The target is a DUF2529 domain-containing protein from Bacillaceae.

Target sequence: MLKIFSTQLTGLYKKMMDEESFNFEDGGRLLAQAAISDGAIYLKGFKEMEGILSEAFHGAEPFPSAKPFVDNASLNVADRVILFTRYTTDQSALQLAKKLRDQQIPFVTIASSLVCDEESIEQYSDVHINLRLLRGLIPDETGNRVGFPHLMIALFAYYGIKTTLEEILLEYSEE

Starting minibinder: MTEKERKEKYTLKDAEFHREVAKERKAEVGEENLEIFKKKTKKIMRWILKKAKKVENPELVALIEEILAEV

Folding the sequences together gives this model.
């Protein structure tokens, strides 16, 4: 089970690197607007994605200009938001995405994209990173699939954005 | 969209964003902080100008030089 899990997880990391590289760059550039202009980068994680905040605030290398998201009404033109959720159809995250769009606050989303006829968070975000975790990584004996490491995959995307952002900030600091 | 076109798009977005933020904040700074504010705004705009020169877009360079002269 662990070998299958590891191989499948590594496959998702590689797929994300291959398919989302422009979105990592674009996300980093968008968030750098806040950091360079003395704005805040607000982080919001839904359910287990709240675990991102522990890494961002209490990790060995905190996320630049980070604040926990608490109220849309306090945001200004220099602020940016990054949202983490499981799926692009998650209702609580979709409601927040629509509010941010209405307030004209640019934001990044990190979630697995679902194909659907209904509204998707991707329709409202300025940048979206697709996690592609749509089925469990491990087949069981009944043909069902288990192992949904949404937070593990989201943390990889988090570091992709963070690395890009930090490269931009380093370039700016050398001016 | 090509890599060059993508870089041009985001360089323009950065220039427009920082120009707008500078306009809004200029009304909020006190007289004693105005020179520091202008120096920071010029640093940001020169950084963006360098990116515009790297993508070799003369129209974008000219736009950013106009913004820089406004500061």
């Amino acid at each position: 089970m662990l070998k299958i899990f590891s191989t499948q997880l590594t496959g998702l990391y590689k797929k994300m690197m291959d398919e989302e590289s422009f979105n990592f760059e674009d996300g980093g550039r968008l968030l750098a607007q806040a950091a360079i202009s003395d704005g805040a980068i607000y982080l919001k994680g839904f359910k287990e994605m709240e675990g991102i905040l522990s890494e961002a605030f209490h990790g060995a290398e905190p996320f630049p200009s980070a604040k926990p998201f608490v109220d849309n009404a306090s945001l200004n033109v220099a602020d940016r938001v990054i949202l983490f959720t499981r799926y692009t159809t998650d209702q609580s995250a979709l409601q927040l995405a629509k509010k941010l769009r209405d307030q004209q606050i640019p934001f990044v989303t990190i979630a697995s994209s679902l194909v659907c006829d209904e509204e998707s968070i991707e329709q409202y975000s300025d940048v979206h990173i697709n996690l592609r975790l749509l089925r469990g990584l491990i087949p069981d004996e009944t043909g069902n699939r288990v192992g949904f490491p949404h937070l593990m995959i989201a943390l990889f995307a988090y570091y992709g954005i963070k690395t890009t952002l930090e490269e931009i900030l380093l370039e700016y600091s050398e001016e | 969209m090509t890599e060059k076109e993508r870089k041009e798009k985001y360089t323009l977005k950065d220039a427009e964003f920082h120009r707008e933020v500078a306009k809004e904040r200029k009304a909020e700074v006190g007289e004693e902080n105005l020179e520091i504010f202008k120096k920071k705004t010029k640093k940001i705009m020169r950084w963006i100008l360098k990116k515009a020169k790297k993508v070799e877009n003369p129209e974008l360079v000219a736009l950013i030089e106009e913004i820089l002269a406004e500061v």

Every structure and binding outcome here is computed, and none has been measured.

## Step 1: K43E and I44V

What happens when K43E and I44V alter neighbors in the binder's second helix?

Prediction: Affinity falls sharply, and no reliable bound structure emerges. In the parent sequence, Lys43 rests against target Tyr172 and Glu175, and Ile44 against Ile36 and Tyr172. Glutamate may repel Glu175, while valine offers less hydrophobic surface. Either could explain the loss, and neither is kept.

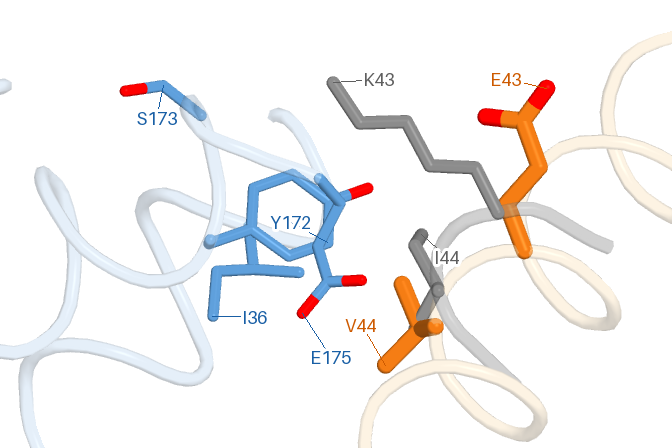
K43E and I44V beside target Ile36, Tyr172 and Glu175, with old side chains gray, new ones orange and target residues blue. In every panel, a dashed line is a polar contact in that particular model; the text goes by what most predictions agree on, which may be fewer bonds.

## Step 2: F17K and E24Q

How does the first helix take F17K with E24Q?

Prediction: The pair is strongly deleterious, leaving the binder's placement uncertain. Binder Phe17 lies against target Gln33, Ser37, Ala78 and Arg80, whereas Glu24 only grazes Val77. Replacing a broad ring with a positive charge near Arg80 is the likelier cause. The parent sequence stands.

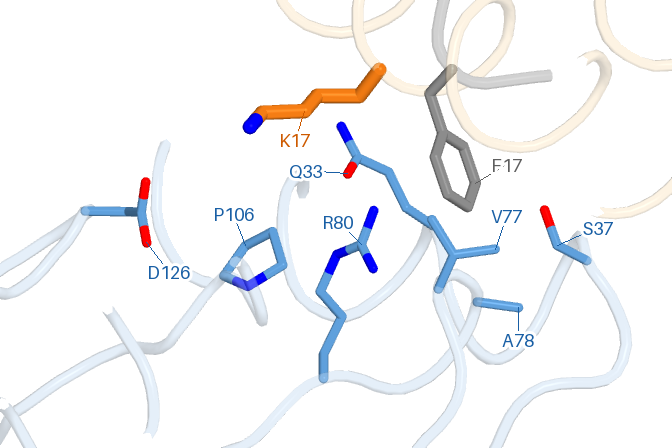
F17K with target Gln33, Ser37, Val77, Ala78 and Arg80.

## Step 3: K51R and K54P

What do K51R and K54P do, farther along the second helix?

Prediction: The effect is negative. Both original lysines just brush target Glu171. Arg51 forms a salt bridge with it, but also approaches the like-charged target Arg29. Pro54 makes no lasting contact and may disturb the helix. These costs seem to outweigh the bridge, and both edits are dropped.

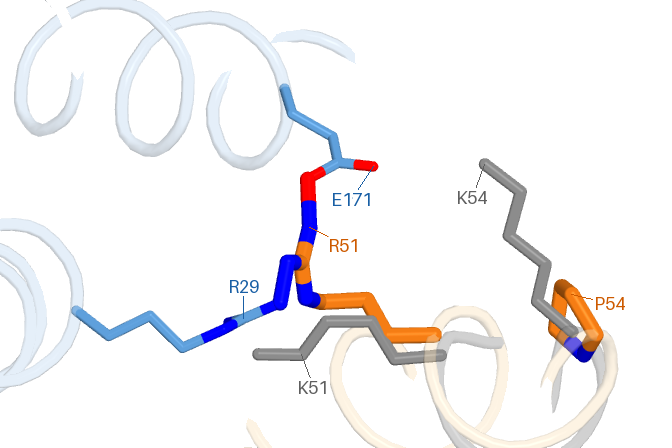
K51R and K54P with target Arg29 and Glu171.

## Step 4: R6W and K43L

Suppose R6W and K43L turn two basic residues hydrophobic. What follows?

Prediction: Affinity falls steeply, with no dependable model of the complex. Binder Arg6 touches target Phe22 and forms salt bridges with Glu25 and Asp26, which tryptophan cannot do. Leu43 likewise removes a positive charge beside target Glu175. Lost charge complementarity is a plausible reason, and the pair is discarded.

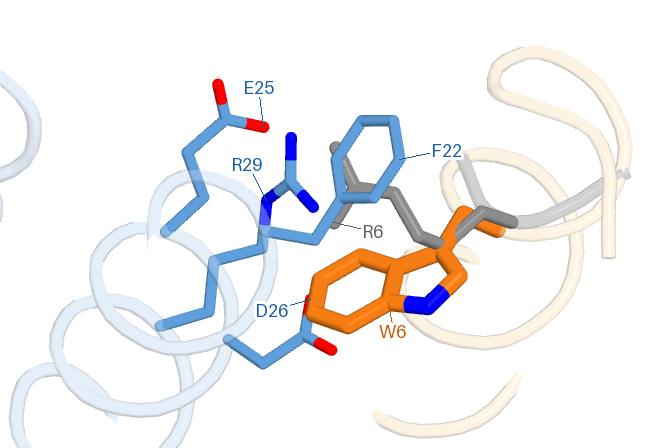
R6W, laid onto the parent's pose, with target Phe22, Glu25, Asp26 and Arg29.

## Step 5: K13T and W47V

What comes of K13T and W47V, one in each helix?

Prediction: The effect is strongly negative, and the binder finds no convincing position. Its Lys13 hardly reaches target Gln33, but Trp47 spans Ile36, Ile168, Tyr172 and Glu175. Valine is probably too small to cover that largely hydrophobic patch. The parent sequence stays.

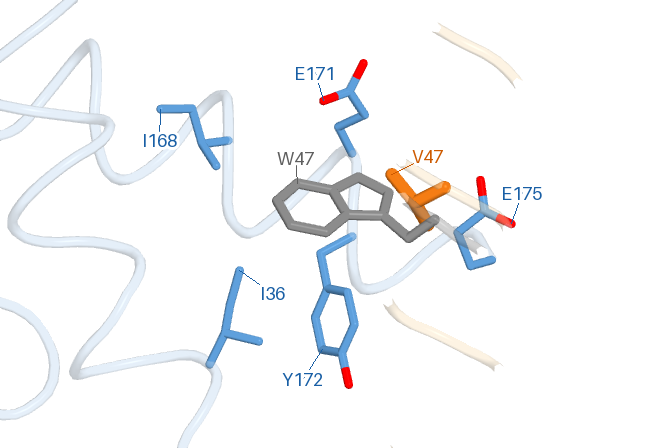
W47V, laid onto the parent's pose, with target Ile36, Ile168 and Tyr172.

## Step 6: E3W and W47H

And if E3W adds a tryptophan to the first helix while W47H removes one from the second?

Prediction: The combination is highly deleterious. Binder Trp3 reaches target Phe22 and Glu25, where Glu3 had no stable contact. His47 touches target Glu171 and Tyr172 and hydrogen bonds to Glu175, but gives up Ile36 and Ile168. Binder Lys43 and Ile44 also lose Tyr172. The smaller, more polar ring appears to loosen this whole cluster, and neither edit survives.

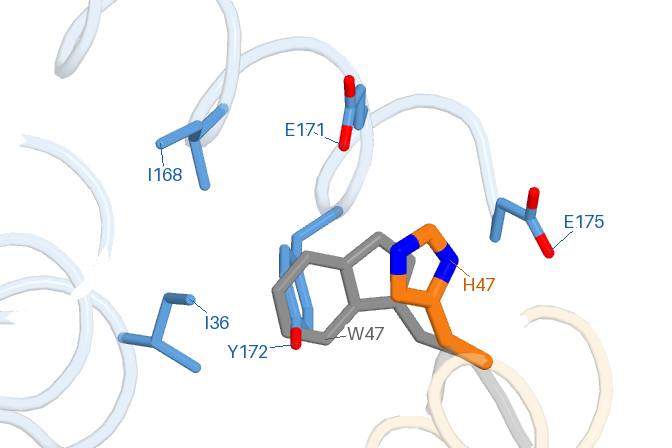
W47H with target Ile36, Ile168, Glu171, Tyr172 and Glu175.

## Step 7: E3R and K9R

Where do E3R and K9R, early in the first helix, take the design?

Prediction: Affinity rises. Binder Arg3 settles against target Phe22, while position 9 still has no consistent partner. Binder Phe17 gains target Val77. Arg6 loses both its bridge to target Glu25 and its unfavorable closeness to Arg29, and Tyr10 loses its hydrogen bond to Asp26. Reversing a negative charge near these acidic residues may help, though its share is not isolated. Both edits enter the parent sequence.

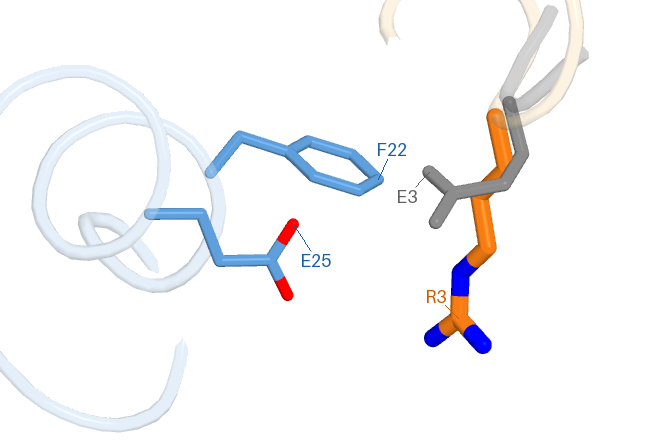
E3R with target Phe22 and Glu25.

## Step 8: H18F and R19E

What about H18F and R19E, midway along the first helix?

Prediction: The effect is positive. Binder His18 touched target Ile36, and Phe18 covers both Ile36 and Gln33. Position 19 stays clear of the target. Binder Asp14 also meets target Arg29, and Lys40 gains a hydrogen bond to the Ile36 backbone. A less polar ring plausibly suits the isoleucine better. Both edits are carried forward.

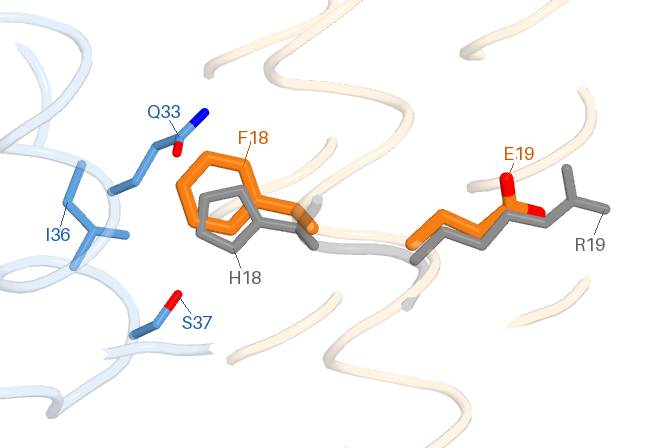
H18F and R19E with target Gln33, Ile36 and Ser37.

## Step 9: Y10W and R46K

Do Y10W and R46K, each within its chemical family, make a difference?

Prediction: Together they are about neutral. Binder Trp10 keeps the tyrosine's contacts with target Asp26 and Arg29, adds Leu30 and hydrogen bonds to Asp26. Lys46 loses the arginine's faint contact with target Glu175. Binder Asp14 no longer rests on Arg29, and Phe18 trades Gln33 for Ser37, so gains and losses may cancel. The parent sequence is unchanged.

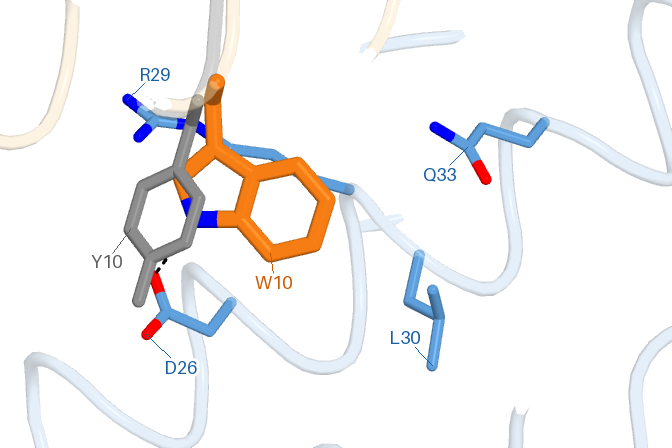
Y10W with target Asp26, Arg29, Leu30 and Gln33.

## Step 10: R25E and W47R

How does the binder respond to R25E with W47R?

Prediction: Affinity drops heavily, and the complex cannot be modelled with confidence. Glutamate cannot donate the hydrogen bond that binder Arg25 gives to the backbone of target Ser37. Arginine at 47 is long, but probably a poor cover for target Ile36 and Ile168. Both edits are set aside.

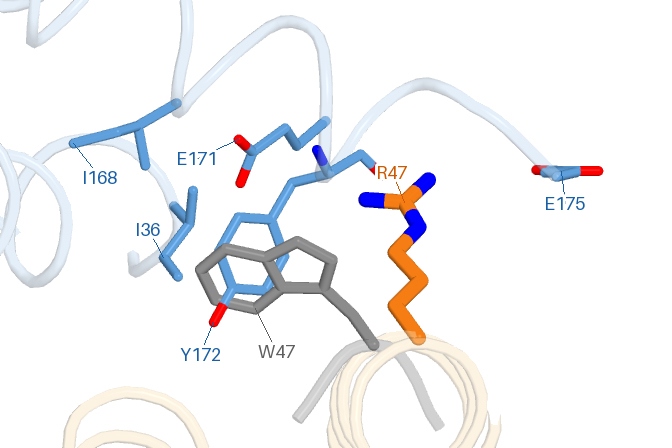
W47R with target Ile36, Ile168 and Tyr172.

## Step 11: Y10N and F18Y

What results when Y10N removes a ring and F18Y adds a hydroxyl?

Prediction: The pair is beneficial. Binder Asn10 still touches target Arg29 and hydrogen bonds to Asp26, while Tyr18 retains Gln33 and Ile36. Binder Arg9 now forms a salt bridge with Asp26, and Lys50 lies against target Glu175. Trp10 made a hydrogen bond to Asp26 too, so that bond alone seems insufficient; the smaller asparagine may leave room for Arg9. Both edits join the parent sequence.

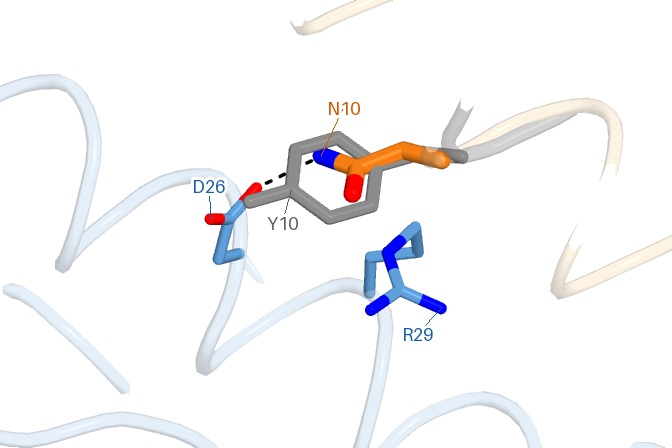
Y10N with target Asp26 and Arg29.

## Step 12: V21I and K40R

What is the effect of enlarging two side chains through V21I and K40R?

Prediction: Affinity is essentially unchanged. Binder Ile21 sits against target Val77 and Ala78, where valine only skimmed Ser37 and Val77, but Phe17 loses target Arg80. Binder Arg40 reproduces the lysine's salt bridge to target Asp38 and hydrogen bond to the Ile36 backbone, suggesting that either basic residue serves. Neither edit is adopted.

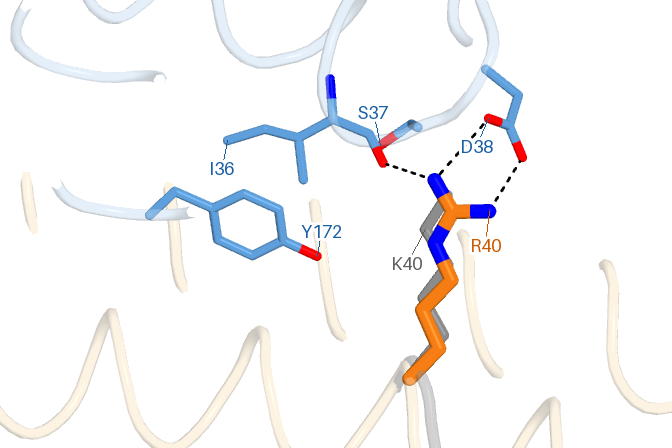
K40R with target Ile36, Ser37 and Asp38.

## Step 13: D14Q and R46K

Now pair R46K with D14Q. How does that fare?

Prediction: The effect is strongly negative, and the binder docks differently. Its Asp14 had a salt bridge to target Arg29 and a hydrogen bond to Gln33; Gln14 bonds to Asp26 instead. Lys46 again loses a slight touch on target Glu175. Since R46K was tolerated alongside Y10W, the missing negative charge is the likelier cause. The parent sequence remains.

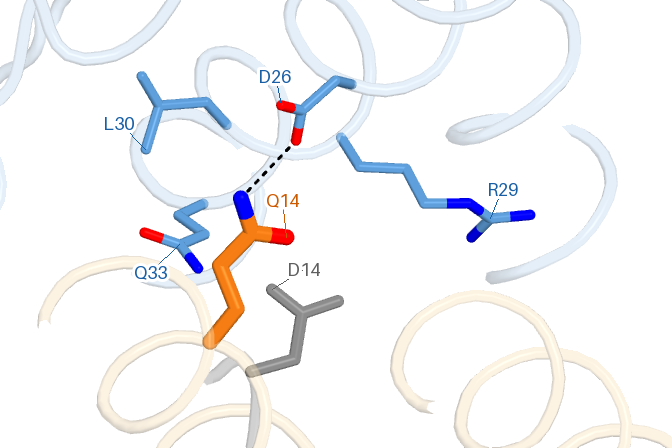
D14Q with target Asp26, Arg29 and Gln33.

## Step 14: K13P and K40N

What would you expect from K13P with K40N?

Prediction: Affinity falls a long way, and the binder takes another orientation. Its Lys13 lightly touched target Arg29 and Gln33; Pro13 only brushes Arg29 and may bend the first helix. Asn40 meets target Ser37 but lacks the lysine's links to Asp38 and the Ile36 backbone. Either edit could be responsible, and both are dropped.

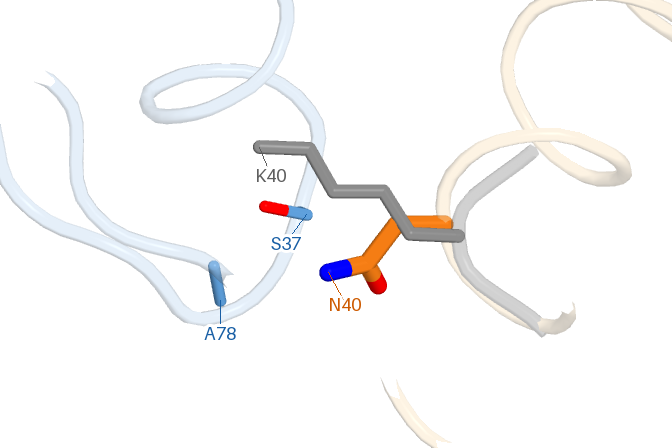
K40N, with the old binder laid onto the new pose, beside target Ser37 and Ala78.

## Step 15: R9Y and F17N

How do R9Y and F17N play out in the first helix?

Prediction: They are severely deleterious. Binder Tyr9 loses the salt bridge to target Asp26. Asn17 keeps only Gln33, abandoning target Ser37, Val77, Ala78 and Arg80. Binder Asn10, Asp14 and Lys40 lose hydrogen bonds too, and new contacts from Arg6, Tyr18 and Val21 apparently cannot compensate. As with F17K, losing the ring looks costly. The edits are not kept.

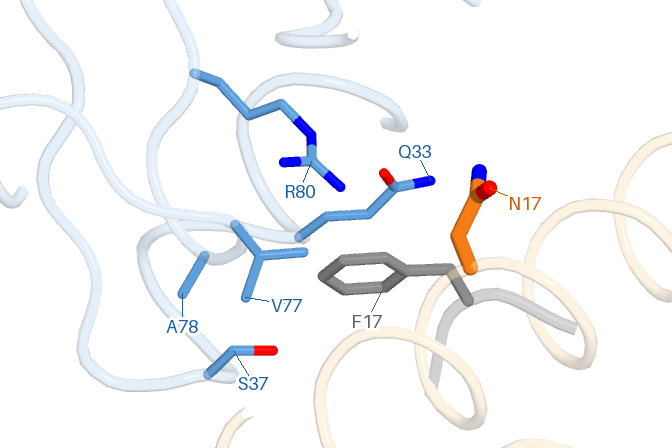
F17N with target Gln33, Ser37, Val77, Ala78 and Arg80.

## Step 16: K7Y and K43R

What does the design make of K7Y with K43R?

Prediction: Affinity falls markedly as the binder shifts. Its Lys7 scarcely met target Glu25, whereas Tyr7 hydrogen bonds to it and touches Phe22. Arg43 keeps target Glu175 and adds Glu171 and Glu174, but leaves Tyr172. Binder Arg6, Arg9 and Asn10 lose their respective contacts with Phe22, Asp26 and Arg29. The new contacts seem to come at the expense of the established fit, and the parent sequence is retained.

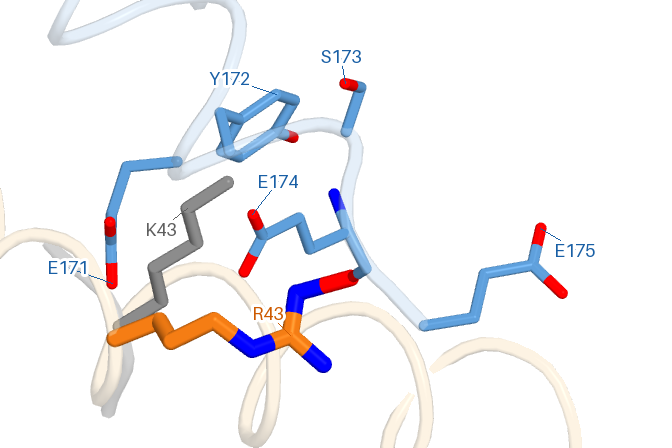
K43R, with the old binder laid onto the new pose, beside target Glu171, Tyr172, Glu174 and Glu175.

## The resulting design

The best design comes from step 11 and carries E3R, K9R, Y10N, H18Y and R19E. Its predicted affinity is far above the starting binder's, and its interface is modelled with confidence.

Final sequence: MTRKERKERNTLKDAEFYEEVAKERKAEVGEENLEIFKKKTKKIMRWILKKAKKVENPELVALIEEILAEV

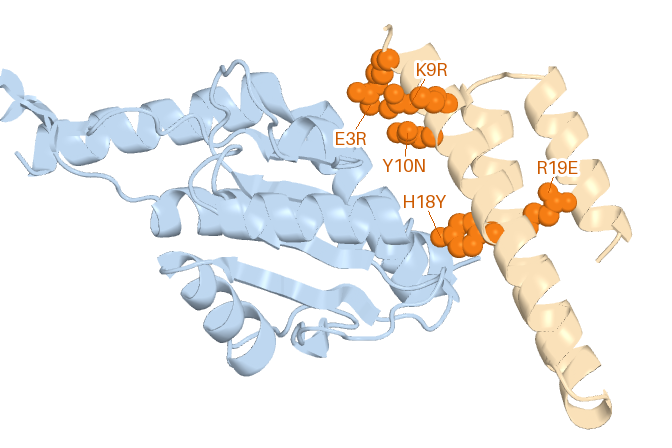
The final complex, with the target pale blue, the binder pale orange and side chains that differ from the start as orange spheres.

## What the target wants

The predictions favor broad rings at the center: binder Trp47 over target Ile36, Ile168 and Tyr172, supported by Ile44; Phe17 across Gln33, Ser37, Val77, Ala78 and Arg80; and tyrosine or phenylalanine at 18 against Ile36.

Around them, the models favor matched charges and hydrogen bonds. Binder Arg3 and Arg9 pair with target Glu25 and Asp26, with Arg6 against Phe22 and a small polar Asn10 bonding to Asp26. Binder Asp14 answers target Arg29, Arg25 bonds to the Ser37 backbone, and lysine or arginine at 40 meets Asp38. Binder Lys43, Lys50 and Lys54 line the target's stretch from Glu171 to Glu175.

Because edits came in pairs, individual effects remain inferences. Still, the predictions argue against replacing Trp47 or Phe17 with smaller or charged residues, removing the charge at 14 or 40, changing Lys43 even to arginine, or introducing proline into the helices.